The target is a HIRAN protein from Candidatus Competibacteraceae, possibly a single domain of it: MQPTRRLLLQWLPSLPLLGALARPALAQPTPRKLLMNQFRVAGLAYYDAKTVIHRMQAGDPLRLVAEPTNPHDEFAVEIWHGEHKLGYVPRSDNRHLSRLLRQGATLAGEVWEADPDATVWERVRAKIYLIV

The starting binder is a nanobody (VHH), numbered sequentially along its chain: QVQLQESGGGLVQAGGSLRLSCAASGTIGDVYFTGWYRQAPGKQREWVAGIYSNGYETYADFVKGRFTISRDNAKNTVFLQMNSLKPEDTAVYYCNREDRGGYPELWPWGKGTQVTVSS

Predicted structure:
């Protein structure tokens, strides 16, 4: 069935004839976001989450900063909300994210859940998307 | 080091439009993310919209459908088109930028640009 799809595509060349006269230099596919990971931010109690938790909203961007110089984990990835460090990507989720960041991939971090009433180490959950 | 300057604010009636600009100058790095933020009197700064280096746009829920972020790489400028403005959009608007491989953890905020929406 797959090889016959290529033969059936002979109908498609007749559709774009007028479009071949102008190719926009800036035409690009719409970026797709692929869910990679979701987790509770690690280390929240040690950093600045308490400073920002009451203004944090679901969907807020989170910055991801690879920290290959970390003496305890070369795959450590810091998580920031604006100028405030929240903590880290958990070790269980960090190896592939660190590698992607260091090779220039676009990772979009977002606040998934921010609960100021939770215990201090459970207040922030994040989603990480790969943008392709 | 990148220096950012916001412009395009002003006074506009409810339902009106404004286009803000965020011009970058200085040593230009490899841009990762540019965001627009706003701060109303007596409130904390909040995120409004952002654009990633590959063109992916993201918006806070309270501005979806009304605001559009865009980029002109030739001029190192990011824009925020604000349509259907409401009095609650009144704030000082700031941009900030994150470069790949840089250390912008503590980038100083600029002066911002005032947007005032009257009834």
């Amino acid at each position: 069935m797959q090889p016959t799809r290529r033969l059936l595509l002979q109908w498609l060349p007749s559709l774009p004839l007028l479009g071949a006269l102008a190719r926009p230099a800036l035409a690009q596919p719409t970026p797709r976001k692929l869910l990679m990971n979701q987790f509770r931010v690690a280390g929240l109690a040690y950093y600045d989450a308490k400073t920002v938790i009451h203004r944090m909203q679901a969907g807020d961007p989170l910055r991801l900063v690879a920290e290959p110089t970390n003496p305890h984990d070369e795959f450590a990835v810091e998580i920031w909300h604006g100028e405030h460090k929240l903590g880290y990507v958990p070790r269980s989720d960090n190896r592939h994210l660190s590698r992607l960041l260091r090779q220039g991939a676009t990772l979009a971090g977002e606040v998934w859940e921010a609960d100021p009433d939770a215990t201090v180490w459970e207040r922030v959950r994040a989603k990480i998307y790969l943008i392709v | 080091q990148v220096q950012l300057q916001e412009s395009g604010g002003g006074l506009v009636q409810a339902g009106g439009s404004l286009r803000l600009s965020c011009a970058a100058s200085g040593t230009i790095g490899d841009v990762y993310f540019t965001g627009w933020y706003r701060q109303a009197p007596g409130k904390q700064r909040e995120w409004v919209a952002g654009i990633y280096s590959n063109g992916y746009e993201t918006y806070a829920d309270f501005v979806k459908g009304r605001f559009t972020i865009s980029r002109d790489n030739a001029k190192n400028t990011v824009f925020l088109q604000m349509n259907s403005l409401k009095p609650e959009d009144t704030a000082v608007y700031y941009c900030n930028r994150e470069d790949r491989g840089g250390y912008p953890e503590l980038w100083p905020w600029g002066k911002g640009t005032q947007v005032t929406v009257s009834s």

Every structure and binding outcome described here comes from computational prediction, not from measurement.

The first variant makes the substitution Y56I in CDR2 and is predicted to bind more weakly than the starting design. Binder Y56 lies against target P31, K33 and I131 and hydrogen-bonds to K33. Isoleucine has neither the broad ring nor the hydroxyl, which may be why the variant cannot be placed reliably on the target. The starting design remains the incumbent, the best so far.

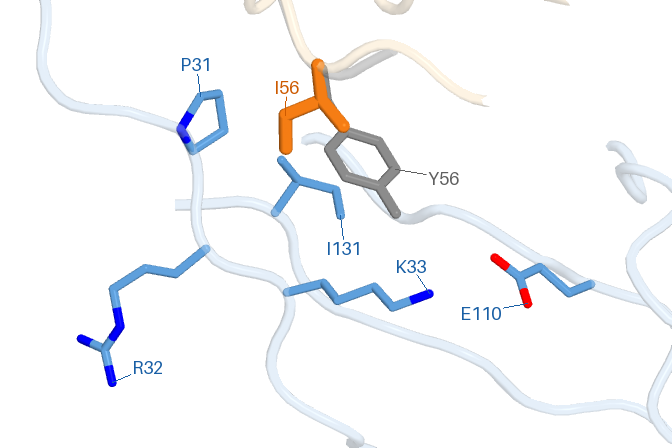
Y56I is laid onto the earlier design's pose near target P31, K33 and I131, with the old side chain gray, the new one orange and target residues blue. Only one of the repeated predictions is pictured each time, with dashes for its possible hydrogen bonds; the discussion ignores those that don't recur across predictions.

With G101N in CDR3, the modelled interaction gets much weaker. Binder G101 has no consistent contact with the target, so no lost contact explains why the variant's pose becomes uncertain. Glycine allows backbone shapes that most residues resist, and the loop may need that freedom. The incumbent stays.

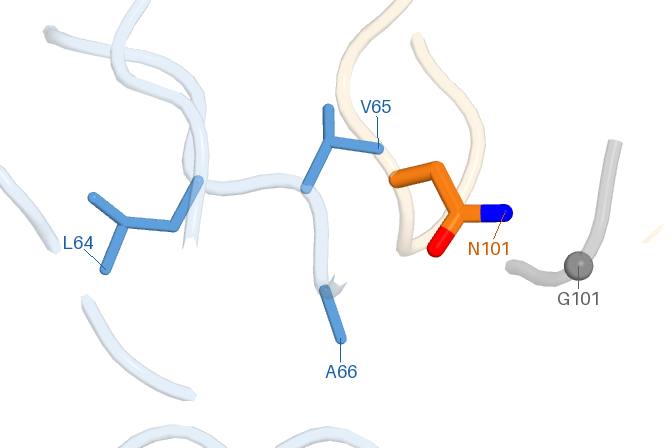
G101N is laid onto the earlier design's pose beside target L64, V65 and A66.

Combining Y32F in CDR1 with Y52T in CDR2 gives a variant that ranks worse. In the incumbent, Y32 rests on target T106 and hydrogen-bonds to the backbone of L107, while Y52 covers T106 and A108 on the same strand. One substitution removes a hydroxyl and the other a whole ring. No dependable pose emerges, and their effects cannot be separated. Both are dropped.

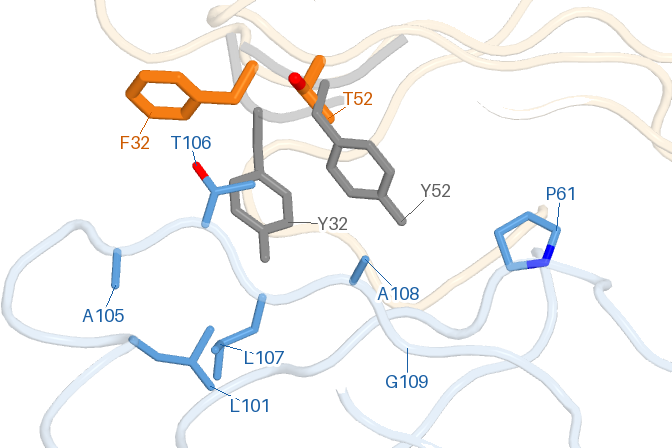
Y32F and Y52T are laid onto the earlier design's pose near target T106, L107 and A108.

Y32V alone is predicted to bind much more tightly. Valine gives up the tyrosine's contacts with target T106 and L107 and makes no lasting ones of its own. The gains appear elsewhere: binder R45 forms a salt bridge with target E83, binder S53 hydrogen-bonds to target T106, and binder P104 settles against target R63. A plausible reading is that the bulky tyrosine, despite its hydrogen bond, keeps the rest of the nanobody from seating well. This variant becomes the incumbent.

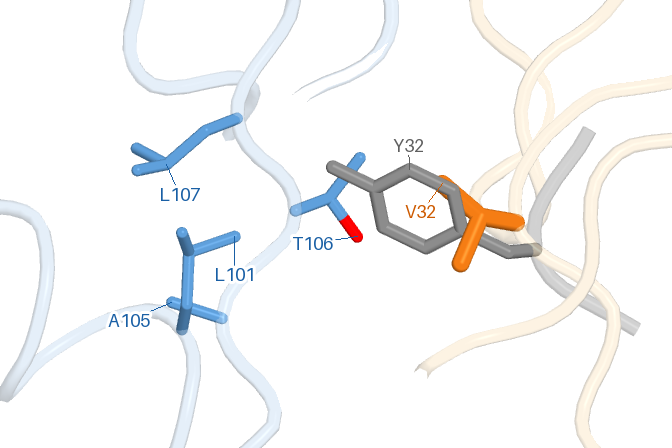
Y32V is shown with target L101, A105, T106 and L107.

The CDR3 pair R100H and G101S is expected to reduce affinity sharply. In the incumbent, R100 reaches target G104 and hydrogen-bonds to the backbone of G104 and A105, while binder G101 has no regular partner. Histidine is shorter than arginine, and serine is less flexible than glycine. Either could account for the poorly defined complex, and neither is kept.

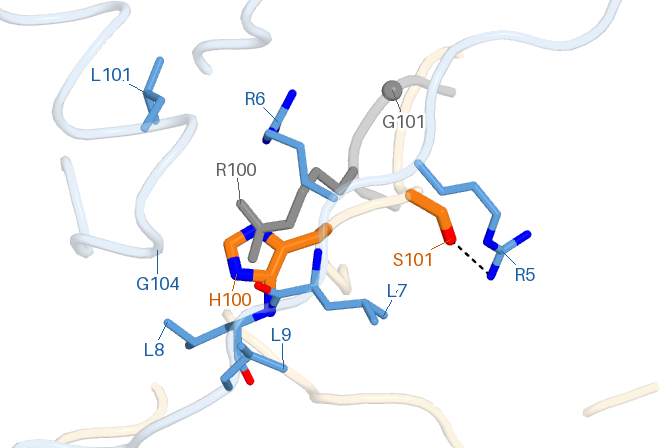
R100H and G101S are shown with target R5 through L9, L101 and G104.

Y52F in CDR2 ranks far worse. The incumbent's Y52 sits against target T106 and A108, and phenylalanine keeps the ring that could do the same, yet the prediction finds no trustworthy binding position. Only the hydroxyl is removed, and it has no identified hydrogen bond to the target at this stage, so the contacts leave the size of the loss unexplained. Tyrosine stays.

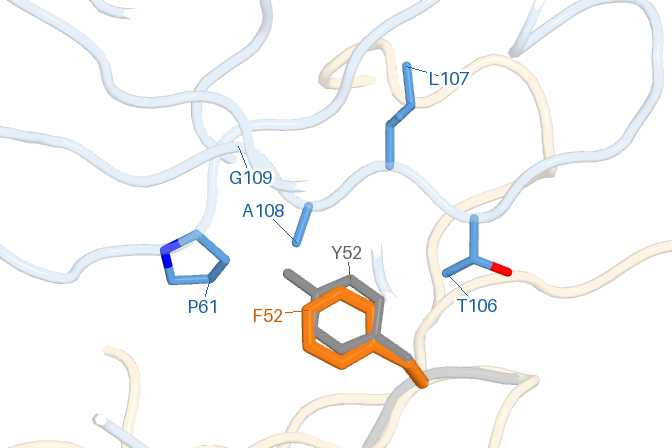
Y52F is laid onto the earlier design's pose near target P61, T106 and A108.

A variant carrying G55S in CDR2 and G101D in CDR3 is predicted to bind much worse. Binder G55 only grazes target P31, G101 holds no stable contact, and the variant's placement is uncertain. This is another setback involving the replacement of G101, consistent with a role in loop shape, although G55S could also contribute. Both glycines are retained.

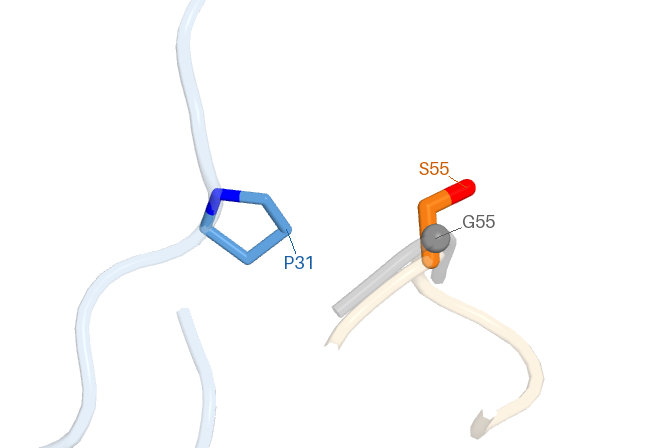
G55S is shown beside target P31.

When CDR1 takes F33E, the modelled interaction weakens greatly. Binder F33 lies against target P61, a favorable pairing of an aromatic face with a proline ring. Glutamate puts a charge at this nonpolar contact, not far in sequence from the target's acidic D60, which probably explains why no convincing pose is found. The incumbent is unchanged.

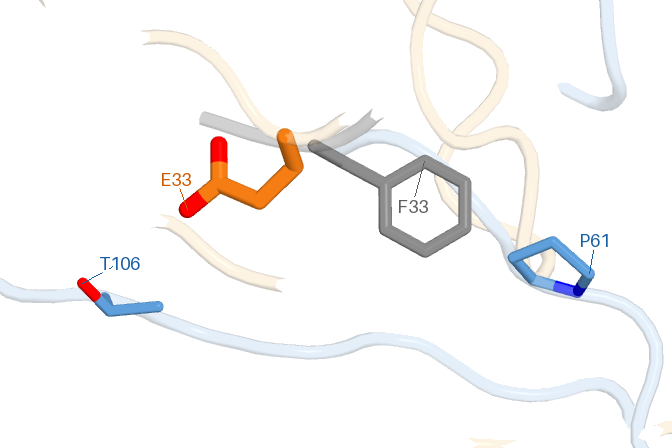
F33E is laid onto the earlier design's pose near target P61 and T106.

T58F in CDR2 together with P104Y in CDR3 ranks far worse. In the incumbent, T58 just brushes target E110, and binder P104 fits against target R63 and W80. Both substitutions add bulky rings, and the second also removes proline's restraint on the backbone. Crowding or a changed loop shape is possible, but without a reliable model of the complex the cause stays open. Neither is carried forward.

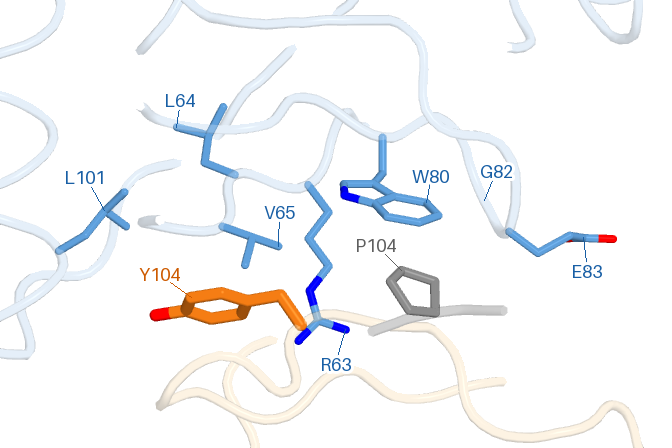
P104Y is laid onto the earlier design's pose near target R63, V65 and W80.

The neighboring CDR3 substitutions G102V and Y103R are expected to enhance affinity greatly. Binder G102 makes only slight contact with target V65, and V102 has no persistent partner. Y103 lies across target V65, E78 and W80, whereas R103 forms a salt bridge with E78, giving that acidic strand residue a complementary charge.

The interface also rearranges. Binder F33 and Y52 now press against target R63, and Y52 hydrogen-bonds to it. Meanwhile binder E98 loses its close packing with R63, and the hydrogen bonds from binder S53 to target T106 and from binder R100 to the target's G104 backbone disappear. The new salt bridge is an attractive explanation, but valine may also help by shaping the loop, so the credit belongs to the pair. Both join Y32V in the new incumbent.

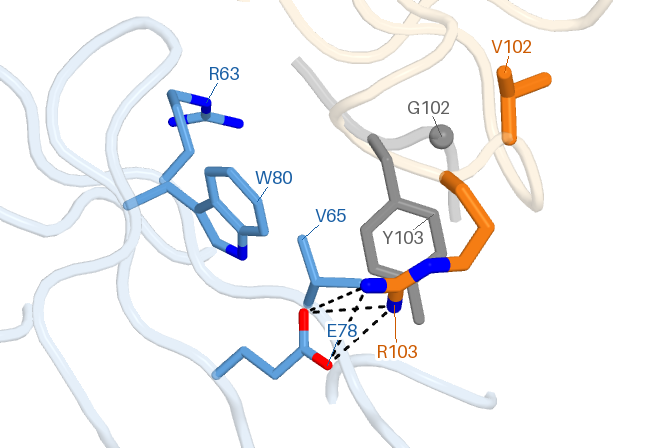
Y103R and G102V are shown with target R63, V65, E78 and W80.

P104G in CDR3 is predicted to bind more weakly. The incumbent's proline nestles against target V65 and W80, while glycine only skims W80, G82 and E83. The loss probably reflects both a missing nonpolar surface and a looser loop, so proline is kept.

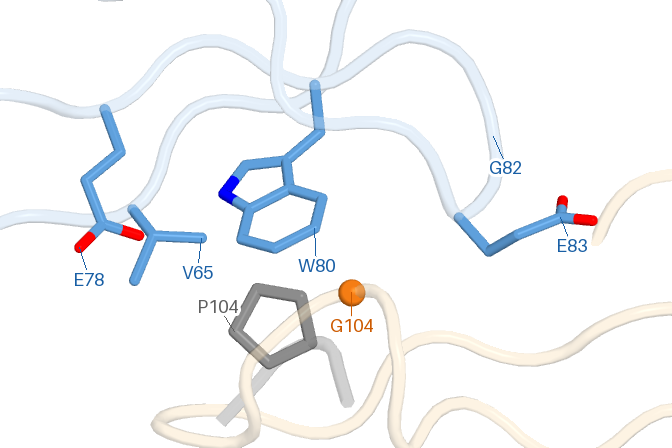
P104G is shown with target V65, W80, G82 and E83.

Pairing V32Q in CDR1 with R103K in CDR3 makes the modelled interaction far weaker. Binder position 32 stays peripheral, trading a faint contact with target R63 for one with L64. K103 keeps the positive charge but loses the salt bridge to target E78 and finds no other regular partner. Binder Q44 gains a hydrogen bond to target R55 and binder E98 moves against target R63, without making up the difference. Arginine's reach and broad charged head may matter, though V32Q prevents a clean conclusion. The incumbent stands.

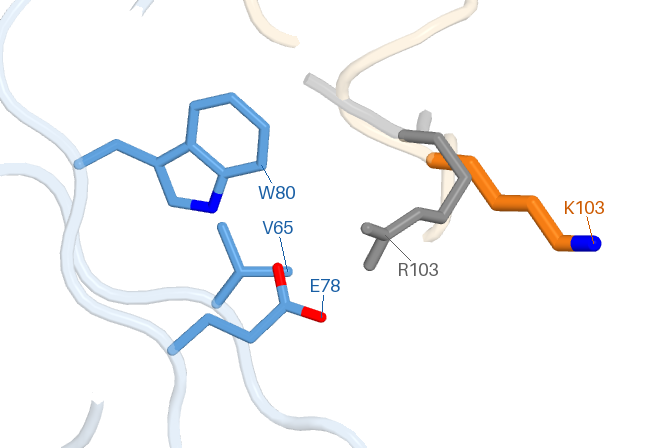
R103K is shown with target V65, E78 and W80.

E98Q in CDR3 ranks about level with the incumbent. Binder E98 forms a salt bridge with target R63; the neutral Q98 instead lies against R63 and hydrogen-bonds to it and to the backbone of target L64. Binder Y37 and N96 also gain hydrogen bonds to R63, while binder Y52 loses its hold on that residue and binder E105 leaves target W80. One polar network appears to replace another, suggesting that the charge at 98 is dispensable. With no clear gain, E98 stays.

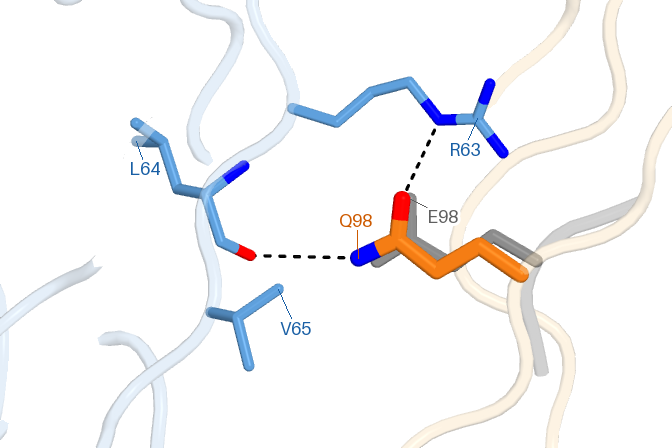
E98Q is shown with target R63, L64 and V65.

Y52L in CDR2 is predicted to bind far worse. In this incumbent, Y52 spans target R63, T106 and A108 and hydrogen-bonds to R63. Leucine offers neither that hydrogen bond nor a flat ring, and the pose becomes unreliable. Taken with Y52F, this suggests that the site favors the complete tyrosine side chain, which is retained.

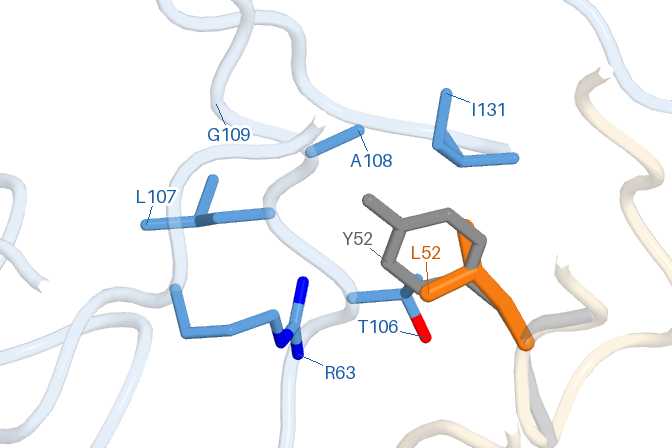
Y52L is laid onto the earlier design's pose near target R63, T106 and A108.

The combination of G55S in CDR2 and R103T in CDR3 is expected to reduce affinity substantially. S55 grazes target P31 just as glycine does. The short, uncharged T103 leans on target W80 and gives up the salt bridge with E78. Packing also disappears between binder W47 and target D60, and between binder Y52 and target R63. The contacts point toward position 103, but G55S is not tested alone and may share responsibility. Both are discarded.

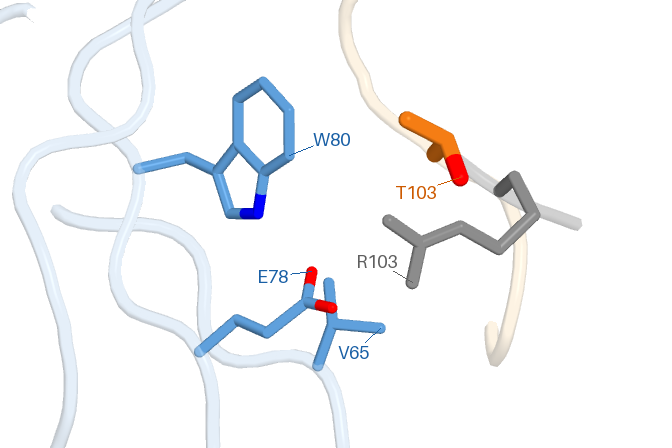
R103T is shown with target V65, E78 and W80.

With R103W and W107F, both in CDR3, the variant ranks much worse. W103 rests against target W80 and hydrogen-bonds to E78, but cannot pair charges with it. Binder W107 covers target R63 and V65, whereas the smaller F107 keeps no consistent contact. Binder F33 and Y52 also let go of R63, despite new contacts from binder E98 to R63 and from binder W109 to target E83. The lost salt bridge and the thinner cover over R63 could each contribute. The incumbent holds.

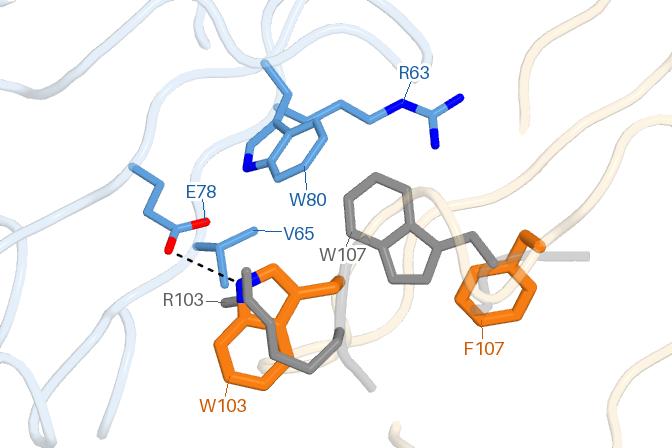
R103W and W107F are shown with target R63, V65, E78 and W80.

V32I in CDR1 with P104Q in CDR3 is predicted to bind much more weakly. I32 loses valine's marginal contact with target R63. Q104 gives up the proline's fit against target V65 and W80 and only brushes R63 and E83, while binder Y52 loses its packing and hydrogen bond with R63. This agrees with the preference for proline seen in P104G, although V32I may add to the loss. Neither is adopted.

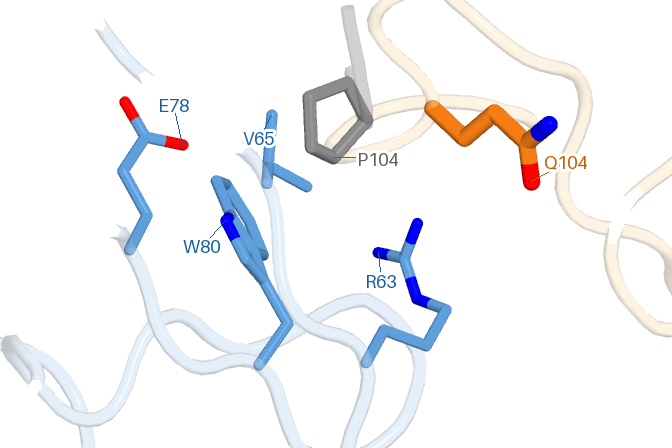
P104Q is shown with target R63, V65, E78 and W80.

The best design overall carries Y32V, G102V and Y103R. It ranks far better than the starting design, and its interface is predicted with confidence.

Its sequence is: QVQLQESGGGLVQAGGSLRLSCAASGTIGDVVFTGWYRQAPGKQREWVAGIYSNGYETYADFVKGRFTISRDNAKNTVFLQMNSLKPEDTAVYYCNREDRGVRPELWPWGKGTQVTVSS

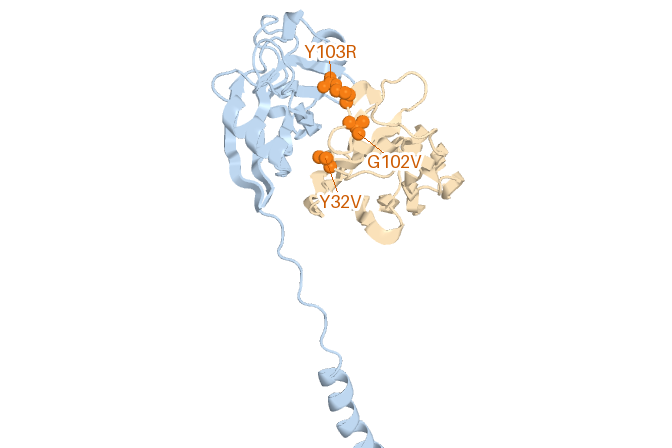
The whole final complex is shown with the target pale blue, the binder pale orange and the side chains that differ from the start as orange spheres.

On this target, the predictions favor a binder that covers the exposed strands with rings and supplies well-placed polar partners. Target R63 is central, surrounded by binder F33, Y52, E98 and W107. Tyrosine is preferred at 52, where it also covers target T106 and A108, and the aromatic F33 suits target P61. Position 98 accepts glutamate or glutamine. On the neighboring patch, the favored arrangement is arginine at 103, introduced with V102, pairing with target E78, while binder P104 meets target V65 and W80 and binder E105 also contacts W80. Binder Y56 serves target P31, K33 and I131 better than isoleucine does. Binder N54 against target T106 and I131, framework W47 against target D60 and P61, and framework Q44 and R45 against the helical target residue R55 complete the interface, though none of these is varied.

The predictions favor valine over tyrosine at binder position 32, and glycine at 101, even though neither makes much contact. They argue against an acidic residue at 33 and against replacing Y52, Y56, G101 or P104. Variants that replace R103 or shrink W107 also fare poorly, although always alongside another substitution.